The target was the pyocin knob domain-containing protein from Phocaeicola sartorii.

Target sequence: MNNLKLYPFMFREVINDDTDLNSVTKNGIYQLIGASGNNTPIRWGILLVFGYGGYLFQILSNVSTDIVVVKLRTGNEIGFSDWKTVSLT

Starting binder sequence: SMFDWDVDNLDKLNAKDLALMLIEVGLEANRYFAPYQDYEEDPEAFSEEEQKMFDSEEYKEAMAELMDIRFKVYDMIEIKLAEEAAANQ

Computed backbone of the complex, before any changes:
Amino acid sequence: MNNLKLYPFMFREVINDDTDLNSVTKNGIYQLIGASGNNTPIRWGILLVFGYGGYLFQILSNVSTDIVVVKLRTGNEIGFSDWKTVSLT
Amino acid sequence: SMFDWDVDNLDKLNAKDLALMLIEVGLEANRYFAPYQDYEEDPEAFSEEEQKMFDSEEYKEAMAELMDIRFKVYDMIEIKLAEEAAANQ
Repeated sequence: MNNLKLYPFMFREVINDDTDLNSVTKNGIYQLIGASGNNTPIRWGILLVFGYGGYLFQILSNVSTDIVVVKLRTGNEIGFSDWKTVSLT
Repeated sequence: SMFDWDVDNLDKLNAKDLALMLIEVGLEANRYFAPYQDYEEDPEAFSEEEQKMFDSEEYKEAMAELMDIRFKVYDMIEIKLAEEAAANQ
């Protein structure tokens, strides 16, 4: 009946260096620990990358006990839009 | 529809609720897109049963629907953020 095997959430790696987030294009979940690269408005948090057919989405959320925001953008390996910000608090 | 999100009533949600929905959609999308991307890169790493699943129309339809949901939710977030900005002037 159900022919789809569902995988767990795919963690990829920790980003703790000067990696430019524009280069982070593989689908999955990333943890940012003091990330310092270009296009990285949140240095401590969780990044979700997802996309199919050459269209990519990045969702970036900070790790905080007080203020939680979500930053969103869409793009591809050539370039991304500006970050949009939504407060969750 | 293969998924429960009500994309016909997104205009009734504020930006915060839409961002939370987009996170849910992105997490579910990752359960499909991330292993599919790994499959495209190295099909021989997957069992014959998994290869059949990834090549199925059902799997491709799920990915296409998740992309459609993502586009609709993201577009509504942009609308709601513009409305909030206008209301705060």

All structures and effects on binding described here were computed rather than measured.

## Design 1: L27M

In the binder's first helix, L27 lay against target F9 and L48. Carrying L27M, the binder was predicted to bind about as before. Methionine kept both contacts and reached target I29, suggesting that either nonpolar side chain suited this patch. The starting design remained the running best.

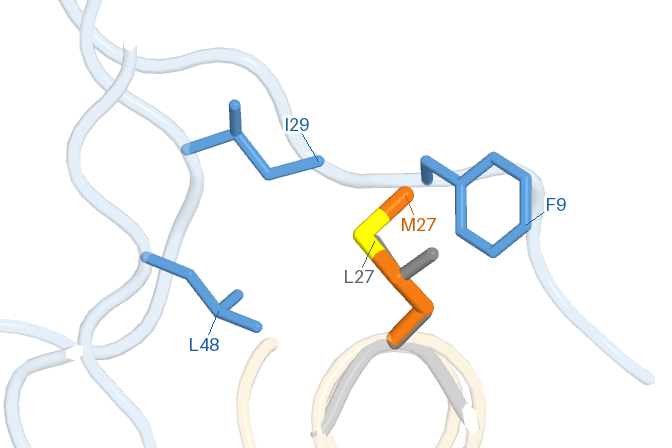
L27M beside target F9, I29 and L48, with the old side chain gray, the new one orange and target residues blue. These views use one predicted model apiece and draw its polar contacts as dashes; a bond that most other predictions lack is treated as absent in the text.

## Design 2: M53F and F54L

In the second helix, M53 touched target L4 and K5, and F54 touched target Y7. When M53F and F54L were introduced, the predicted verdict was impairment. F53 met target M1 and K5, while L54 found no steady partner. Losing the aromatic contact with Y7 may have mattered, though neither substitution was tested alone. Both were discarded.

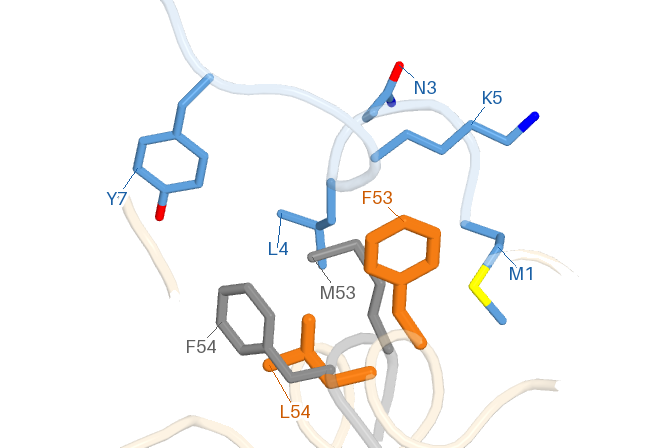
M53F and F54L near target M1, L4, K5 and Y7.

## Design 3: E50D and M53Y

Binder E50 formed a salt bridge with target K5 and a hydrogen bond to target Y7, near M53's contacts with target L4 and K5. With E50D and M53Y applied, binding was expected to persist about unchanged. The shorter aspartate preserved both polar interactions. Y53 added contact with Y7 and a hydrogen bond to the K5 backbone, but losses elsewhere may have offset these. Neither was kept.

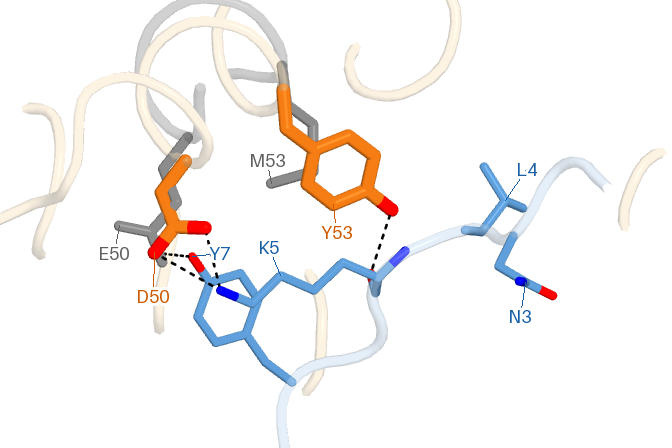
E50D and M53Y near target L4, K5 and Y7.

## Design 4: E41Q and E50F

Binder E41 and E50 formed salt bridges with target K26 and K5, respectively. Given E41Q and E50F, the binder was predicted to bind no differently. Q41 only grazed K26, and the new phenylalanine rested on target Y7. Both bridges seemed dispensable, perhaps because water competes for such charges. The running best stood.

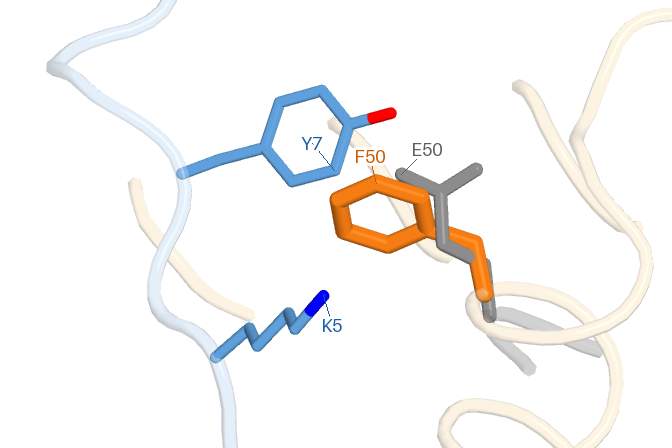
E50F beside target K5 and Y7.

## Design 5: E50Q and Y74L

E50Q neutralized the binder's partner for target K5 and Y7, while Y74L replaced a third-helix ring lying across target F57, L72 and T74. This variant was predicted to be a greatly impaired binder. Q50 kept only the hydrogen bond to Y7, and both binder L74 and L22 lost touch with target L72. Since position 50 had tolerated losing its charge, reduced coverage of the target's strands was the likelier cause. The pair was rejected.

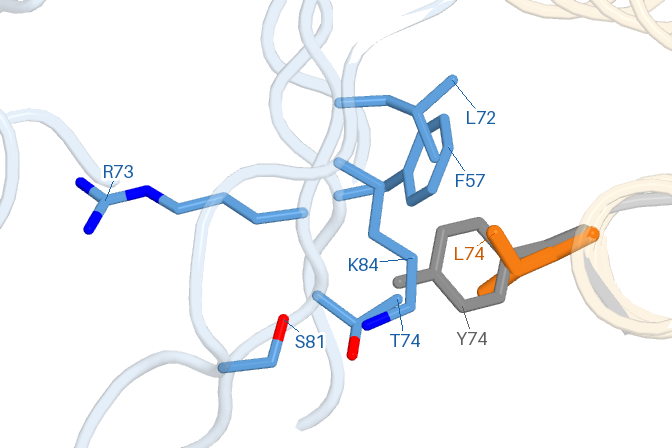
Y74L near target F57, L72, R73 and T74.

## Design 6: R70K and L81A

In the third helix, R70 rested on target F50 and F57, and L81 on target K84 and V86. R70K with L81A impaired predicted binding. Lysine kept both aromatic contacts and bonded to the target Y55 backbone, but alanine scarcely reached K84. Binder K16 and L20 also released target L88. Truncating L81 may have loosened this end of the interface, and the pair was dropped.

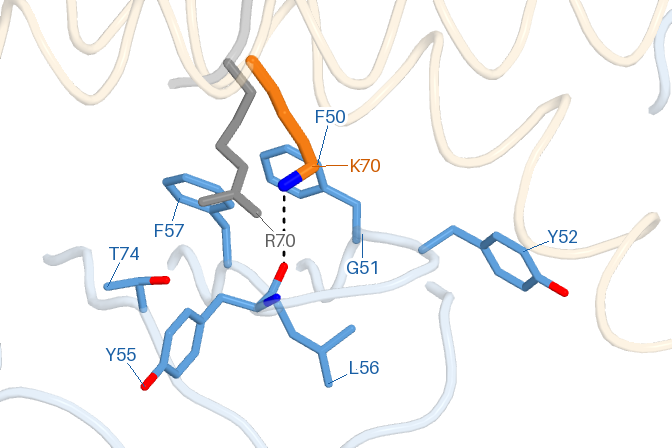
R70K near target F50, Y55 and F57.

## Design 7: A19Y and E58L

Binder A19, in the first helix, sat against target V86, and E58, in the third, against target L4. Carrying A19Y and E58L, the binder was predicted to bind far less readily. L58 still met L4. Y19 reached target L72 as well as V86, but binder K16 and L20 lost target L88, suggesting that the bulky ring crowded a close fit. Neither substitution was retained.

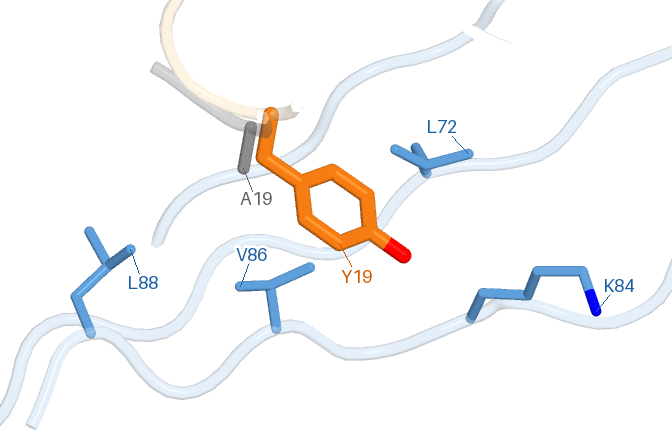
A19Y near target L72, V86 and L88.

## Design 8: R31Q and F33M

In the first helix, R31 touched target L6 and F9 and hydrogen-bonded to the target Y7 backbone. F33 lay against target N27, F50, G51 and Y52. When R31Q and F33M were introduced, the predicted verdict was improvement.

Q31 kept the hydrogen bond and the F9 contact. M33 still covered target residues 50 to 52, and its backbone now bonded to N27. Flexible methionine may have seated the helix better, or removing a positive charge near target K5 may have helped; the effects were not separated. This design became the running best.

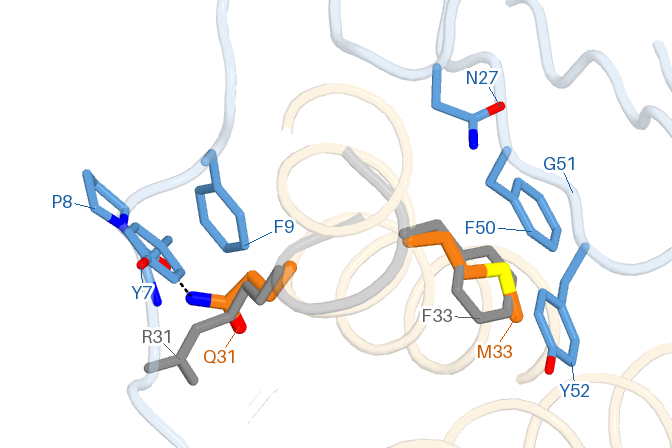
R31Q and F33M near target Y7, F9, N27, F50 and Y52.

## Design 9: Q37V and M63I

Binder Q37 touched target K26 and N27 and hydrogen-bonded to the N27 backbone, while M63 met target Y52. With Q37V and M63I applied, binding was expected to weaken. Valine kept the contacts but could not supply the hydrogen bond, and isoleucine only brushed Y52. Binder M33 also lost its hold on target N27, F50 and Y52. The shorter, branched side chains probably fitted these sites poorly, and neither was kept.

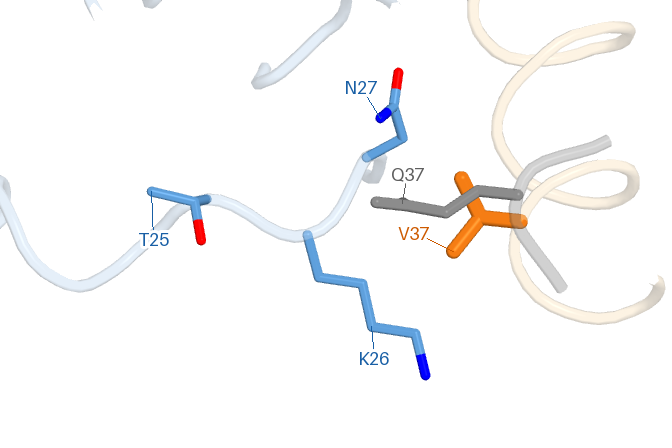
Q37V beside target T25, K26 and N27.

## Design 10: E50M and E58L

In the running best, E50 hydrogen-bonded to target Y7, and E58 lightly touched target M1 and L4. Given E50M and E58L, the binder was predicted to bind about equally well. M50 lay against Y7 and L58 against L4. This tolerance of E58L pointed to A19Y as the likelier problem in design 7. The running best stood.

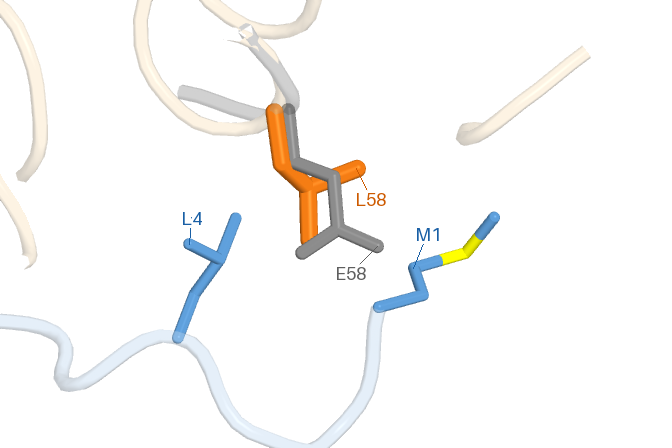
E58L beside target M1 and L4.

## Design 11: A19Q and Y59E

Binder A19 contacted target V86, and Y59 contacted target L4. The A19Q and Y59E variant was predicted to be a severely impaired binder. The complex could not be modelled with confidence, so its contacts offered no explanation. Enlarging position 19 was again suspect, but so was exchanging an aromatic ring for a charge beside L4. Both were discarded.

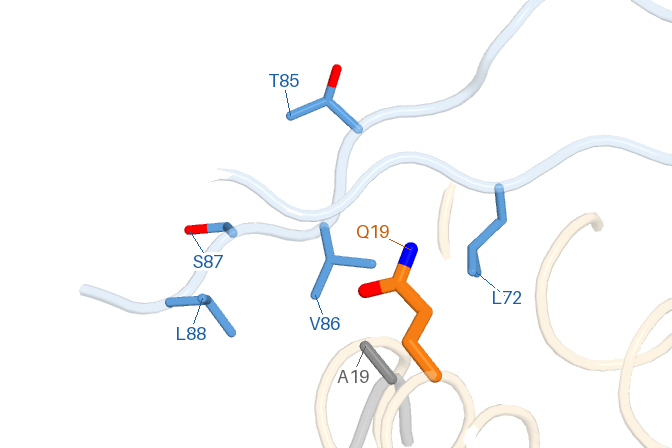
A19Q near target L72, V86 and L88.

## Design 12: N30T and F54Y

Binder N30 touched target L48, and F54 touched target Y7. N30T with F54Y made little difference to predicted binding. T30 met target G28 instead, while Y54 only grazed Y7 and several other contacts with Y7 disappeared. That tolerance cast doubt on ring contact alone explaining design 2. Neither substitution was carried forward.

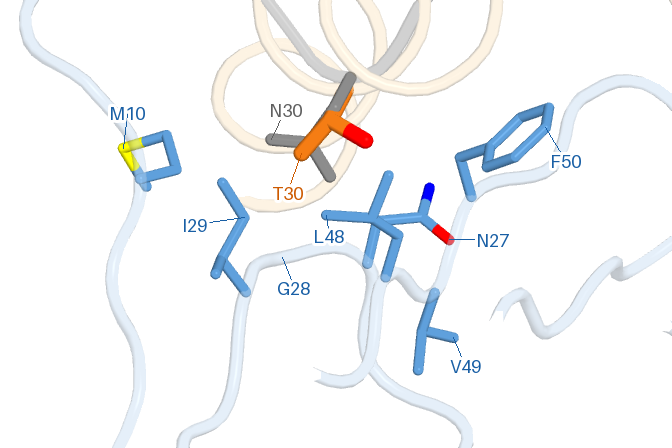
N30T near target G28, I29, L48 and V49.

## Design 13: I23V and A34S

In the first helix, I23 met target V70, and A34 met target M10 and N27. Carrying I23V and A34S, the binder was predicted to bind as before. The smaller valine made only slight contact, while serine added hydrogen bonds to the backbone of target N27 and G28. A loss and a gain may have cancelled, and the running best stood.

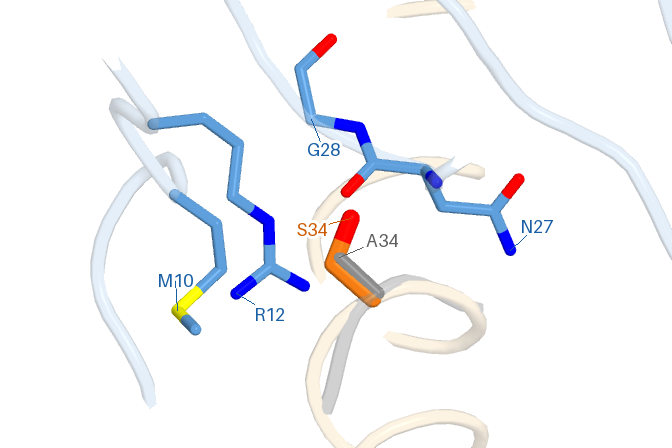
A34S near target M10, N27 and G28.

## Design 14: R70A

Binder R70 lay against target F50 and F57 and hydrogen-bonded to target T74. When R70A was introduced, the predicted verdict was improvement. Alanine gave up the hydrogen bond but kept both aromatic contacts. Binder F71 now reached target T74, I23 regained target I59, and N30 bonded to the target G28 backbone. Removing a long, charged side chain from an aromatic surface probably let the helices settle more snugly, a benefit that lysine in design 6 would not have offered. R70A joined R31Q and F33M in the running best.

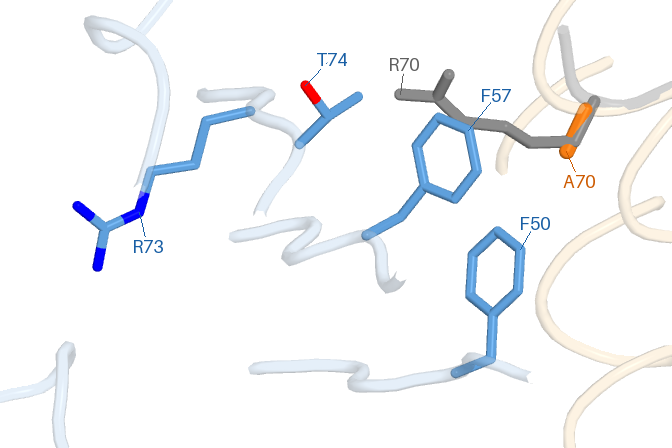
R70A near target F50, F57 and T74.

## Design 15: M53A and K60I

Binder M53 touched target L4, K5 and Y7, whereas K60 only brushed target Y52. With M53A and K60I applied, binding was expected to stay about level. A53 grazed target L6, and I60 remained marginal. Binder E28 took over the salt bridge to K5 from E50, perhaps compensating for the lost packing. Neither substitution was kept.

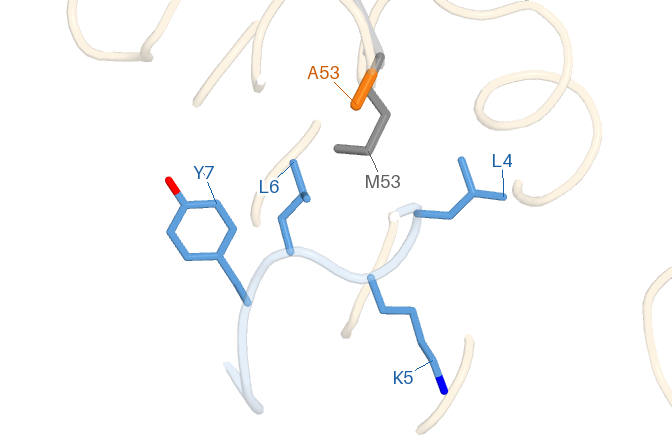
M53A near target L4, K5, L6 and Y7.

## Design 16: E41K

Binder E41 formed a salt bridge with target K26. Given E41K, the binder was predicted to bind no differently. Lysine made no lasting contact, and binder D38 also lost its bridge to K26. As in design 4, this charge pairing seemed to contribute little. The running best stood.

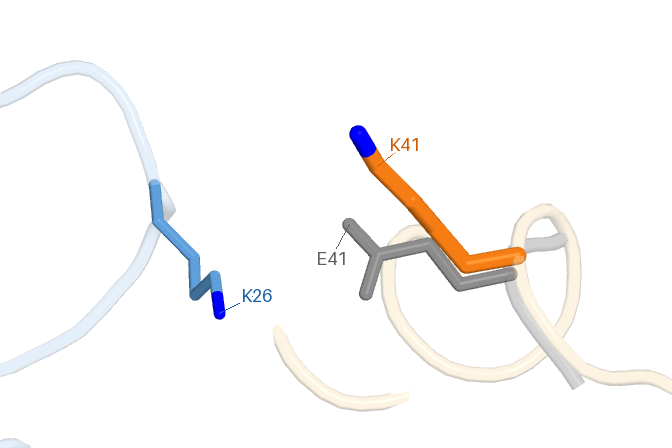
E41K beside target K26.

## Design 17: Q31E

Binder Q31 touched target L6 and F9 and hydrogen-bonded to the target Y7 backbone. The Q31E variant was predicted to be an equivalent binder. Glutamate, which lacks glutamine's hydrogen-bond donor, held no steady target contact. The contacts did not explain this tolerance, though it suggested that Q31's interactions were not essential. Q31E was not retained.

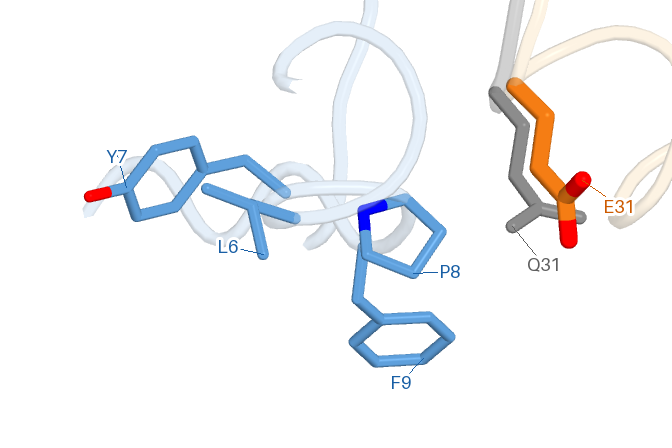
Q31E near target L6, Y7 and F9.

## Design 18: M33T

Binder M33 covered target F50, G51 and Y52, and its backbone bonded to target N27. M33T left predicted binding essentially unchanged. Threonine kept only the G51 contact and the backbone bond. Both residues shared that bond, which the original phenylalanine lacked, so seating the backbone may have mattered more than bulk. M33 was retained.

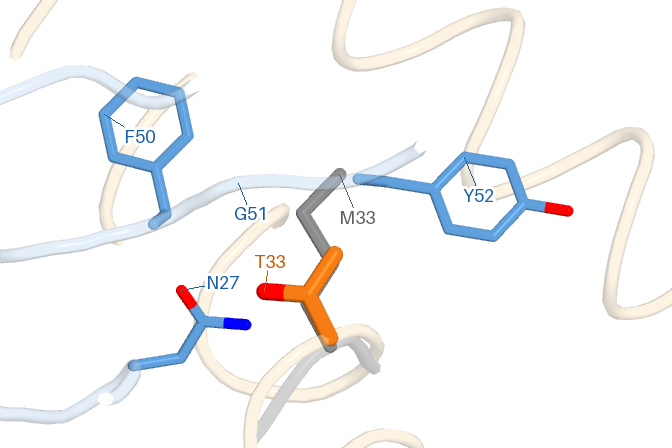
M33T near target N27, F50, G51 and Y52.

## What the predictions favored

The best design overall was design 14, carrying R31Q, F33M and R70A. Its interface was modelled confidently, and it was predicted to bind far better than the starting design.

Final binder sequence: SMFDWDVDNLDKLNAKDLALMLIEVGLEANQYMAPYQDYEEDPEAFSEEEQKMFDSEEYKEAMAELMDIAFKVYDMIEIKLAEEAAANQ

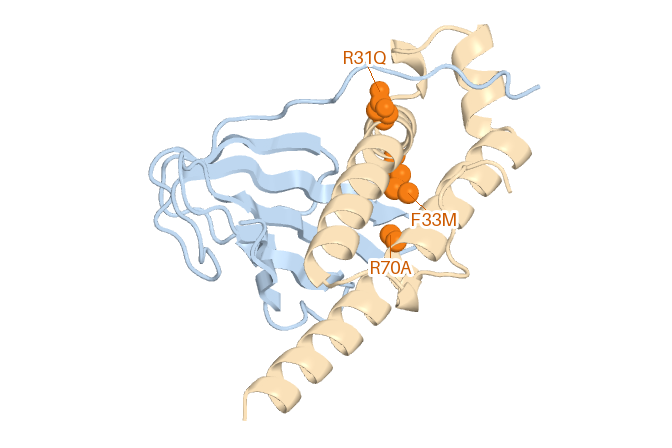
The final complex, with the target pale blue, the binder pale orange and side chains that differ from the start as orange spheres.

The predictions favored close, largely nonpolar packing of the first and third helices against the target's strands. The clearest preference, isolated by a single substitution, was for a small, uncharged residue at binder position 70, facing target F50 and F57. Paired substitutions suggested keeping alanine at 19 against target V86, a large aromatic at 74 across target F57 and L72, and a sizeable nonpolar residue at 81 near V86.

Around target N27 and Y52, the predictions favored methionine or threonine at binder position 33 and, more tentatively, hydrogen-bonding glutamine at 37 and methionine at 63. Glutamine and glutamate served about equally at 31, while changes at 41, 50, 53 and 58 were often tolerated, and the salt bridges to target K5 and K26 appeared optional.

The main changes to avoid were enlarging position 19 and shrinking 74 or 81, with F54L and Y59E also suspect. Additional contacts alone did not reliably improve predicted binding.